Side-chain preferences of a minibinder against a Gordonia TY-Chap protein

An arginine stands out at the largely helical site examined here, hydrogen-bonding to the binder's backbone amid aromatic, aliphatic and acidic side chains. It belongs to the target, a TY-Chap C-terminal domain-containing protein from Gordonia, which is paired with a 94-residue minibinder. All structures are models, and the binding effects estimated from them have not been tested experimentally.

Target sequence: MGVSDELERLVTLSRRHIEQVCADETQIPEFIELCREKFDEHLVDYEENLDEDDVEAQHHWQEAVAWRETAAILTTMVSRTAAHRRSA

Starting binder sequence: SEELIKAVEKARRILEENPGNEEAVKAVYKYLMFLFNPDSPDSSISREALEAFARAYEVLIDVIKENFPDSPKMQKILKPAQEDYAAIQELLAQ

Predicted complex (target, then binder):
């Protein structure tokens, strides 16, 4: 199973973003930062809805977790790329 | 990883140096929550990294309780922070 398939199962990145990441690894740090920004946004919304609207709070928590997982996958891609350069 | 440990220790120091700064404490809280993924099965977090997270979360929780007892927004982040701290302690007990 390829990295593109892993990214497509996540609901966070669009198909266009996945294609950009797979085509140009130098963009990965920018996408990791996007994930962090989206994580932060949803985490704030989760907190604002705690004890007021449980359904809305849970929605934002699930979105935040999805963005965090996307960042973890992208970070793994950066680590593998760095290891290849050192080995070559 | 060593880079993760350094980031978590830096976050802890920011909390210790800026305990009354609500914006700084909130920023560190969000950063720690981003770095720590307790739902990932068998994350490759070393014991040393878990210990660093435990120290950082303990300081975070103490700072919120001591400096923002009357802030509803800061009290709301206490629950998720305490849940993460409990998860860290459970992992360390293995």

The binder presents its second helix, the following loop and its fourth helix. Each variant is built on and compared with the baseline, the best design up to that point. Changed residues always belong to the binder, and their contact partners to the target.

The first variant is p.Phe34Asp + p.Asn37Lys. In helix 2, Phe34 rests against target Arg36, Phe39 and Ala71, while loop residue Asn37 touches Arg68 and hydrogen-bonds to Glu69. The pair is predicted to weaken binding greatly. No reliable complex emerges, perhaps because a charge replaces a ring on a largely nonpolar surface, though either change could be responsible.

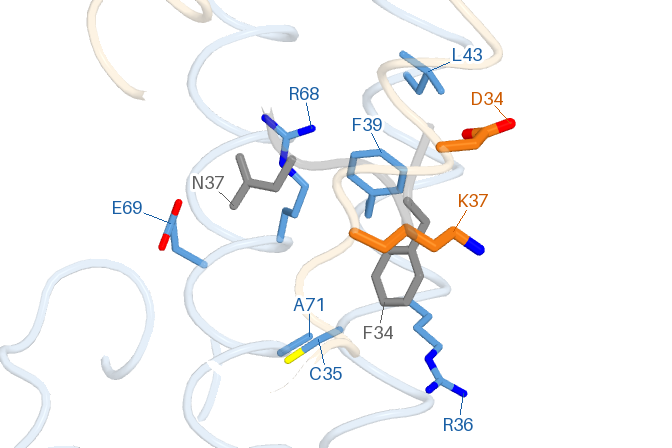
The p.Phe34Asp + p.Asn37Lys changes near target Phe39, Arg68 and Glu69, with old side chains gray, new ones orange and target residues blue. Each close-up shows one of several predicted models, with close polar atoms joined by dashes; the discussion ignores those that don't recur across predictions.

In p.Lys30Glu + p.Met33His, helix 2 gives up a lysine lying against target Asp40 and Leu43 and a methionine contacting Phe39, Leu43 and Trp61. This variant is predicted to bind far worse. Its placement is uncertain; glutamate may be repelled by nearby acids, and histidine may be too polar for the methionine's site.

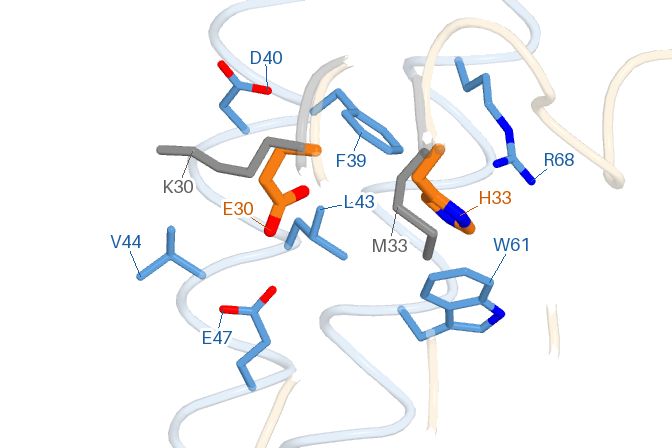
The p.Lys30Glu + p.Met33His variant laid onto the baseline pose, near target Asp40, Leu43 and Trp61.

The variant p.Tyr31Glu + p.Phe34Trp replaces a helix 2 tyrosine with no stable partner and the ring facing target Arg36, Phe39 and Ala71. It outperforms the baseline in silico, and both changes are carried forward. Glu31 forms a salt bridge with Arg36, while Trp34 keeps the old contacts and extends to Cys35 and Arg68. Charge pairing and the larger ring may both contribute.

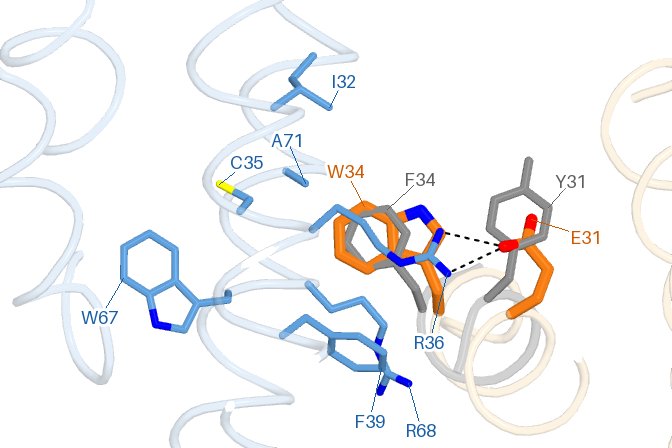
The p.Tyr31Glu + p.Phe34Trp changes beside target Cys35, Arg36, Phe39 and Arg68.

With p.Lys30Ile + p.Asn37Asp, the residues altered now touch target Leu43 and Arg68, respectively. Much weaker binding is predicted, and the models settle on no dependable arrangement. Removing a positive charge while adding a negative one plausibly suits this acid-rich surface poorly.

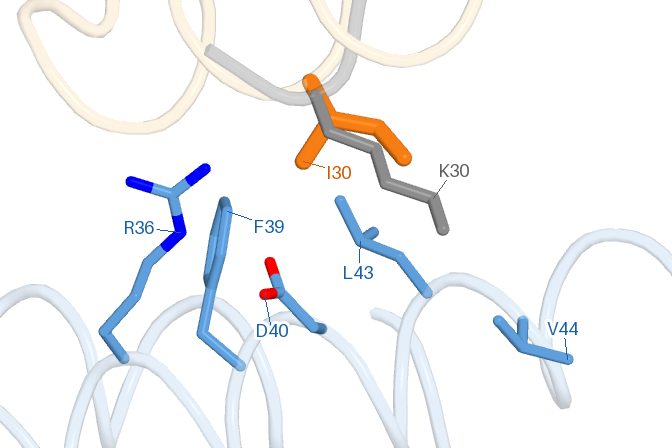
The p.Lys30Ile change near target Asp40, Leu43 and Val44.

The single change p.Trp34Glu removes the indole spanning target Cys35, Arg36, Phe39, Arg68 and Ala71. It underperforms severely in silico, leaving no credible docked structure. Despite the neighboring arginines, this position appears to need broad packing more than a complementary charge.

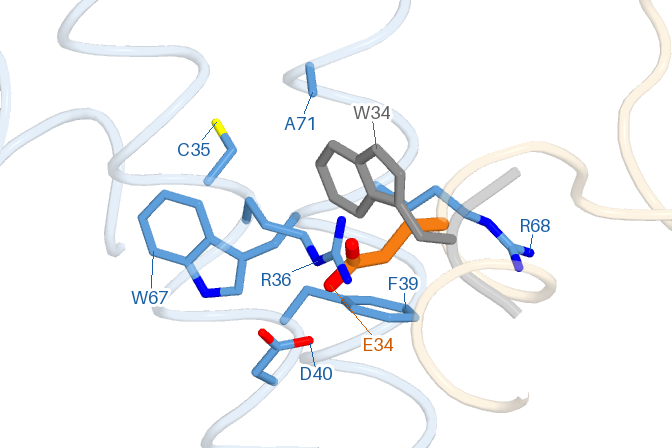
The p.Trp34Glu variant laid onto the baseline pose, near target Arg36, Phe39 and Arg68.

At the adjacent position, p.Met33Glu replaces the residue that nestles against target Phe39, Leu43 and Trp61 and makes a backbone hydrogen bond with Arg68. The variant is predicted to bind worse. Glu33 retains that bond and adds a salt bridge to Arg68, but loses Phe39. The new ion pair apparently cannot repay the cost of putting a charge among hydrophobic groups.

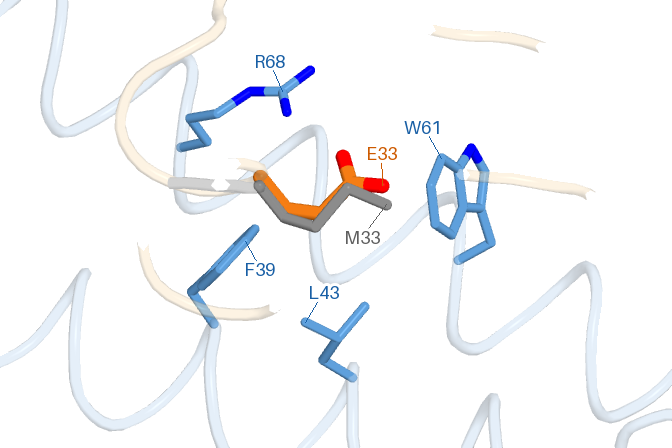
The p.Met33Glu change among target Phe39, Leu43, Trp61 and Arg68.

In p.Lys30Arg, the lysine resting on target Leu43 gives way to another basic residue. The change is predicted to strengthen binding and joins the baseline. Arg30 keeps the Leu43 contact and forms a salt bridge with Glu47, probably because its longer side chain and broad guanidinium group reach the carboxylate more readily.

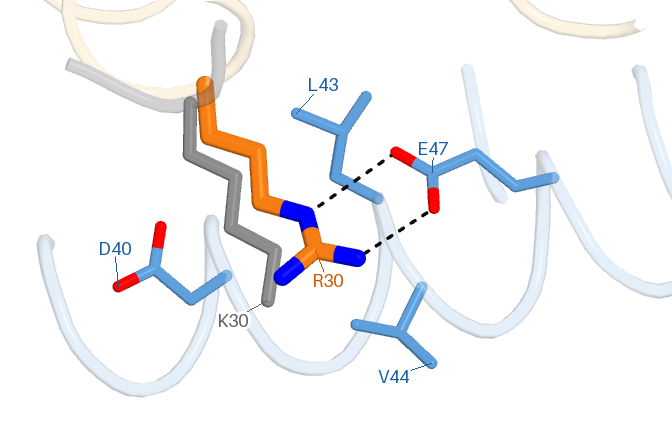
The p.Lys30Arg change beside target Leu43 and Glu47.

The pair p.Glu31Trp + p.Ile77Tyr alters the salt-bridge partner of target Arg36 and a helix 4 residue that only grazes Glu47. It is predicted to bind far worse. Trp31 finds no lasting contact, although Tyr77 packs against and hydrogen-bonds to Glu47, and binder Asn37 gains a hydrogen bond to Arg68. The lost salt bridge may outweigh these additions, but a cost from the tyrosine cannot be excluded.

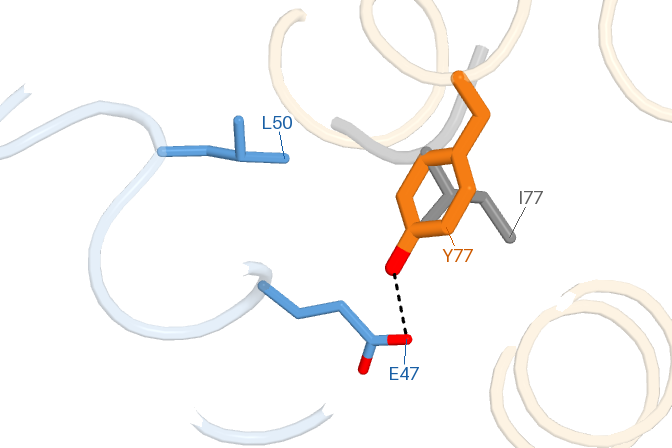
The p.Ile77Tyr change beside target Glu47 and Leu50.

With p.Trp34Gln, a neutral amide replaces the ring that reaches from target Cys35 and Phe39 to Arg68 and Ala71. Predicted binding weakens sharply. Gln34 touches only Arg36 and Phe39, hydrogen-bonding to the Arg36 backbone. Elsewhere in the binder, Asn37 gains a hydrogen bond to Arg68 and Glu31 loses its salt bridge. Polar contacts seem a poor substitute for the indole's surface.

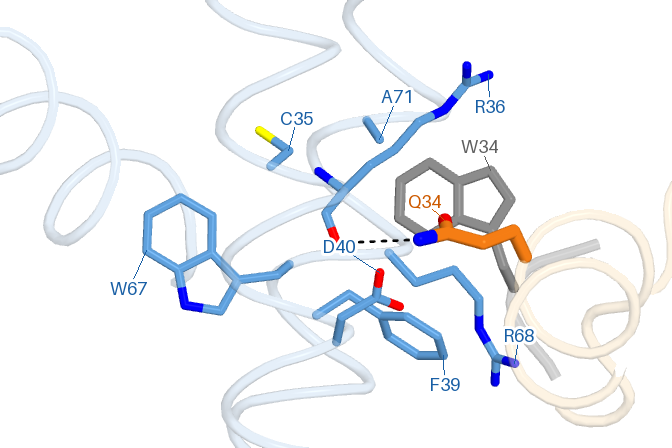
The p.Trp34Gln change among target Cys35, Arg36, Phe39 and Ala71.

The variant p.Arg30Val + p.Asp39Tyr changes the arginine engaging target Leu43 and Glu47, along with a loop aspartate close to the like-charged Glu69. In silico it underperforms by a wide margin. Val30 retains only Leu43, and Tyr39 has no consistent partner. Binder Lys26 now pairs with Glu47, but may be an inadequate stand-in for the arginine.

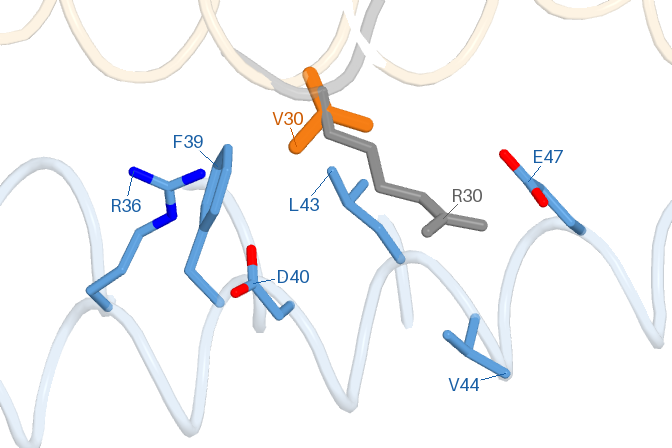
The p.Arg30Val change near target Leu43 and Glu47.

In p.Arg30Glu + p.Asn37Leu, the charge paired with target Glu47 is reversed, and the amide against Arg68 becomes nonpolar. The combination is predicted to weaken binding greatly. The binder cannot be placed with confidence, so repulsion between Glu30 and the target's acids is only a plausible explanation.

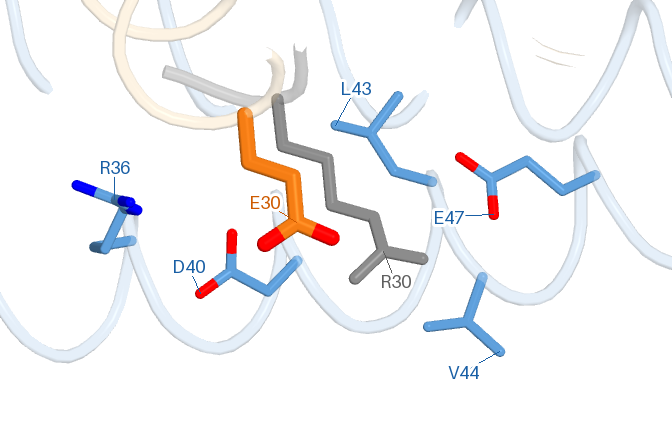
The p.Arg30Glu change near target Asp40, Leu43 and Glu47.

The changes p.Glu31Asp + p.Asn37Ile shorten the acid paired with target Arg36 and replace the loop residue touching Arg68. This variant is predicted to bind worse. Both contacts survive, and binder Pro80 meets Leu50, but the backbone hydrogen bond between binder Phe36 and Arg68 disappears. A branched isoleucine may distort the loop, although its effect is not isolated.

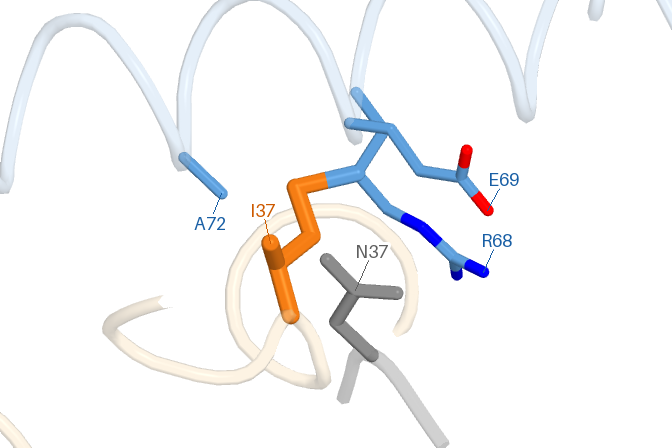
The p.Asn37Ile change beside target Arg68, Glu69 and Ala72.

In p.Trp34Leu + p.Lys76Tyr, the indole against target Phe39 and its neighbors is replaced, as is a helix 4 lysine that touches Leu50 and hydrogen-bonds to its backbone. The variant underperforms heavily in silico and yields no trustworthy complex. Hydrophobicity without an aromatic face may be insufficient at position 34, though the lysine's loss could also matter.

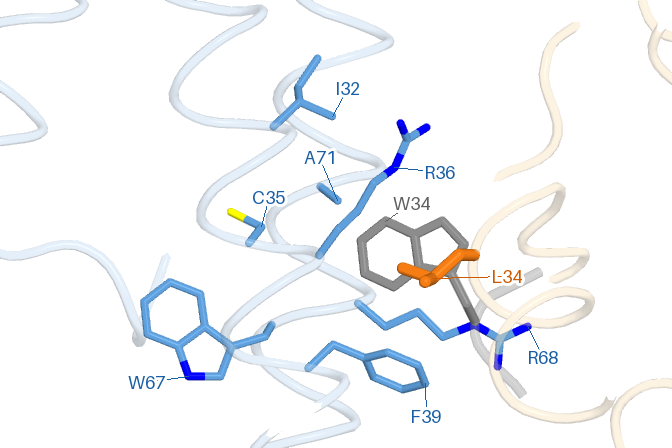
The p.Trp34Leu change among target Cys35, Arg36, Phe39 and Ala71.

The variant p.Arg30Thr + p.Lys76Gln neutralizes the basic residues that engage target Glu47 and Leu50. It is predicted to bind worse. Thr30 contacts Leu43, Gln76 touches Leu50 and hydrogen-bonds to Asp51, and binder Lys26 takes up Glu47. Reduced positive charge opposite an acidic stretch is a likely cause.

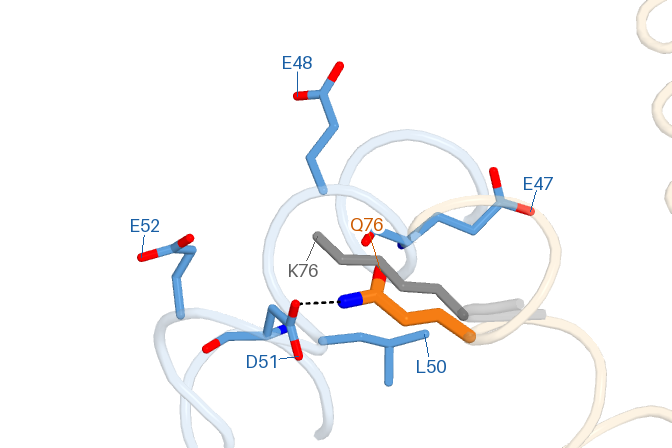
The p.Lys76Gln change near target Glu48, Leu50 and Asp51.

In the loop, p.Asp39Glu lengthens the acid lying near target Glu69. Predicted binding is essentially unchanged, and the baseline keeps its aspartate. Glu39 just brushes Glu69, and with the charge preserved, the extra methylene presumably alters little.

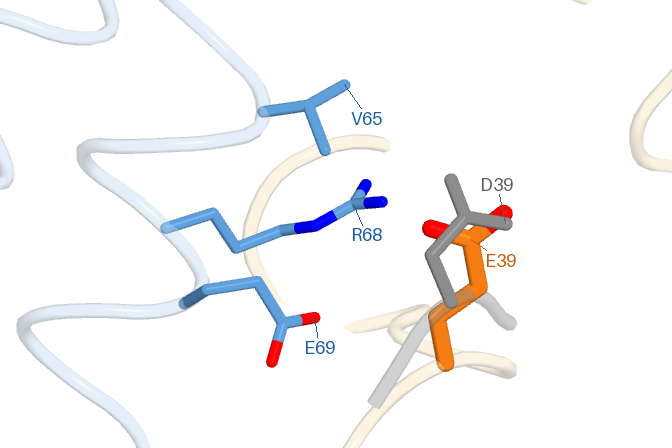
The p.Asp39Glu change near target Val65, Arg68 and Glu69.

With p.Arg30Gln + p.Lys76Leu, an amide replaces the partner of target Glu47, and a hydrocarbon side chain replaces the donor to the Leu50 backbone. The pair underperforms in silico. Gln30 stays on Leu43, Leu76 lies against Leu50 and Asp51, and binder Lys26 again bridges to Glu47. These contacts apparently do not make up for the charged groups removed.

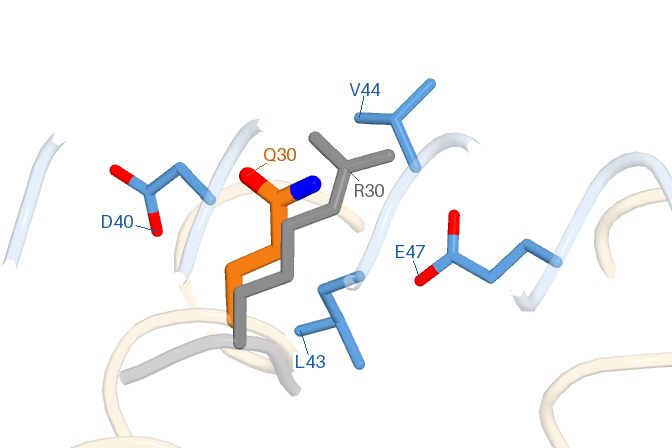
The p.Arg30Gln change beside target Leu43, Val44 and Glu47.

The variant p.Lys26Leu + p.Ser40Gly alters a helix 2 residue and a loop residue, neither in persistent contact with the target. It is predicted to bind better and becomes the baseline. Leu26 still has no regular partner, Gly40 lightly touches Glu69, and binder Pro80 gains packing against Leu50. The contacts do not clearly explain the gain, though glycine might let the loop settle differently.

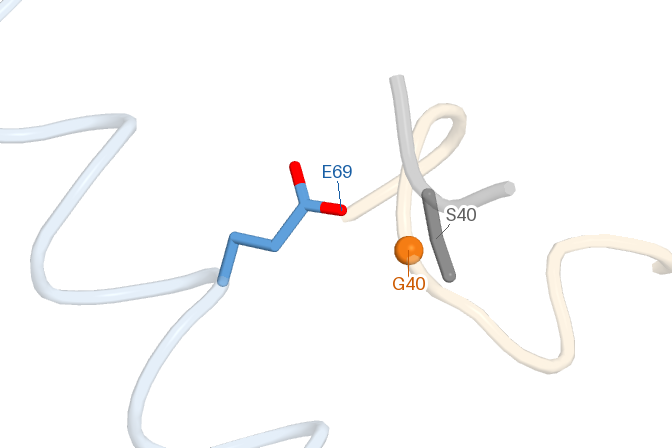
The p.Ser40Gly change near target Glu69.

In this baseline, Lys76 hydrogen-bonds to the backbone of target Glu48, and p.Lys76Glu reverses its charge. The change is predicted to weaken binding. Glu76 rests on Leu50 without that bond, while binder Pro80 loses its Leu50 contact. A carboxylate cannot donate to a backbone carbonyl and is probably disfavored by the surrounding acids.

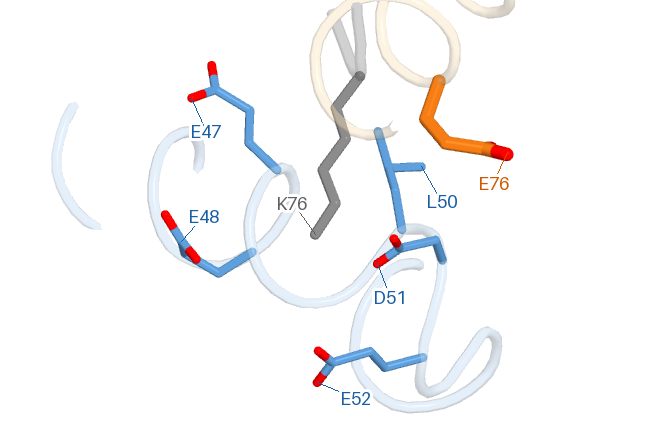
The p.Lys76Glu change among target Glu47, Glu48, Leu50 and Asp51.

The pair p.Arg30Trp + p.Met33Leu replaces the arginine on target Leu43 and Glu47 and the methionine on Phe39, Leu43 and Trp61. Far worse binding is predicted. Trp30 spreads over Asp40, Leu43, Val44 and Glu47, hydrogen-bonding to the last, and Leu33 preserves the methionine's contacts. However, binder Tyr29 and Pro80 lose their packing against Glu47 and Tyr46, respectively. The bulky ring may shift the binder as well as forfeit the salt bridge, though leucine could share the blame.

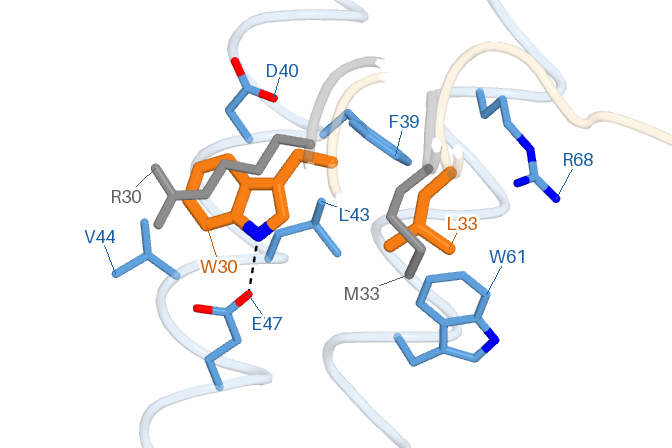
The p.Arg30Trp + p.Met33Leu changes near target Phe39, Leu43, Glu47 and Trp61.

The best design overall carries p.Lys26Leu + p.Lys30Arg + p.Tyr31Glu + p.Phe34Trp + p.Ser40Gly. It is predicted to bind far better than the starting design, with a confidently modeled interface.

Final binder sequence: SEELIKAVEKARRILEENPGNEEAVLAVYRELMWLFNPDGPDSSISREALEAFARAYEVLIDVIKENFPDSPKMQKILKPAQEDYAAIQELLAQ

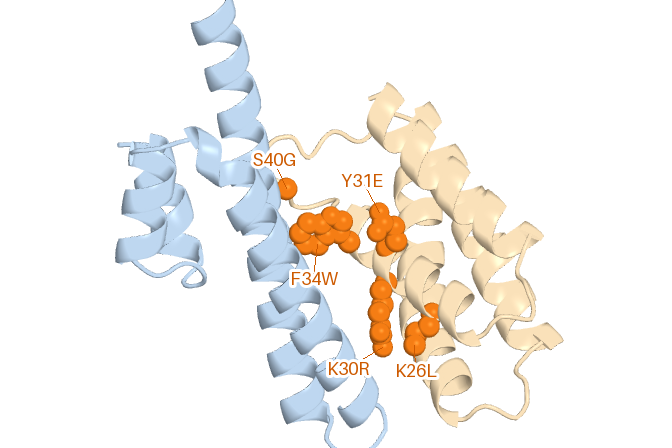
The whole final complex, with the target pale blue, the binder pale orange and side chains that differ from the start as orange spheres.

The predictions favor a hydrophobic center on binder helix 2, with tryptophan at 34 covering target Cys35, Arg36, Phe39, Arg68 and Ala71, and methionine at 33 against Phe39, Leu43 and Trp61. Complementary charges flank it, with arginine at 30 for target Glu47 and glutamate at 31 for target Arg36. The preferred loop keeps binder Asn37 and the Phe36 backbone against target Arg68, and Pro41 against Ala72 and Ile73. In helix 4, lysine at 76 suits the target backbone at Glu48, while Ile77 and Pro80 supply packing. Leu26 and Gly40 are favored as a pair, for uncertain reasons.

The models most clearly disfavor smaller polar residues at 34 and glutamate at 33 or 76. Variants lacking a positive charge at 30 or asparagine at 37 also fare poorly, although each carries another change. Added contacts alone are not enough, and the predictions favor them where the central packing and flanking salt bridges stay intact.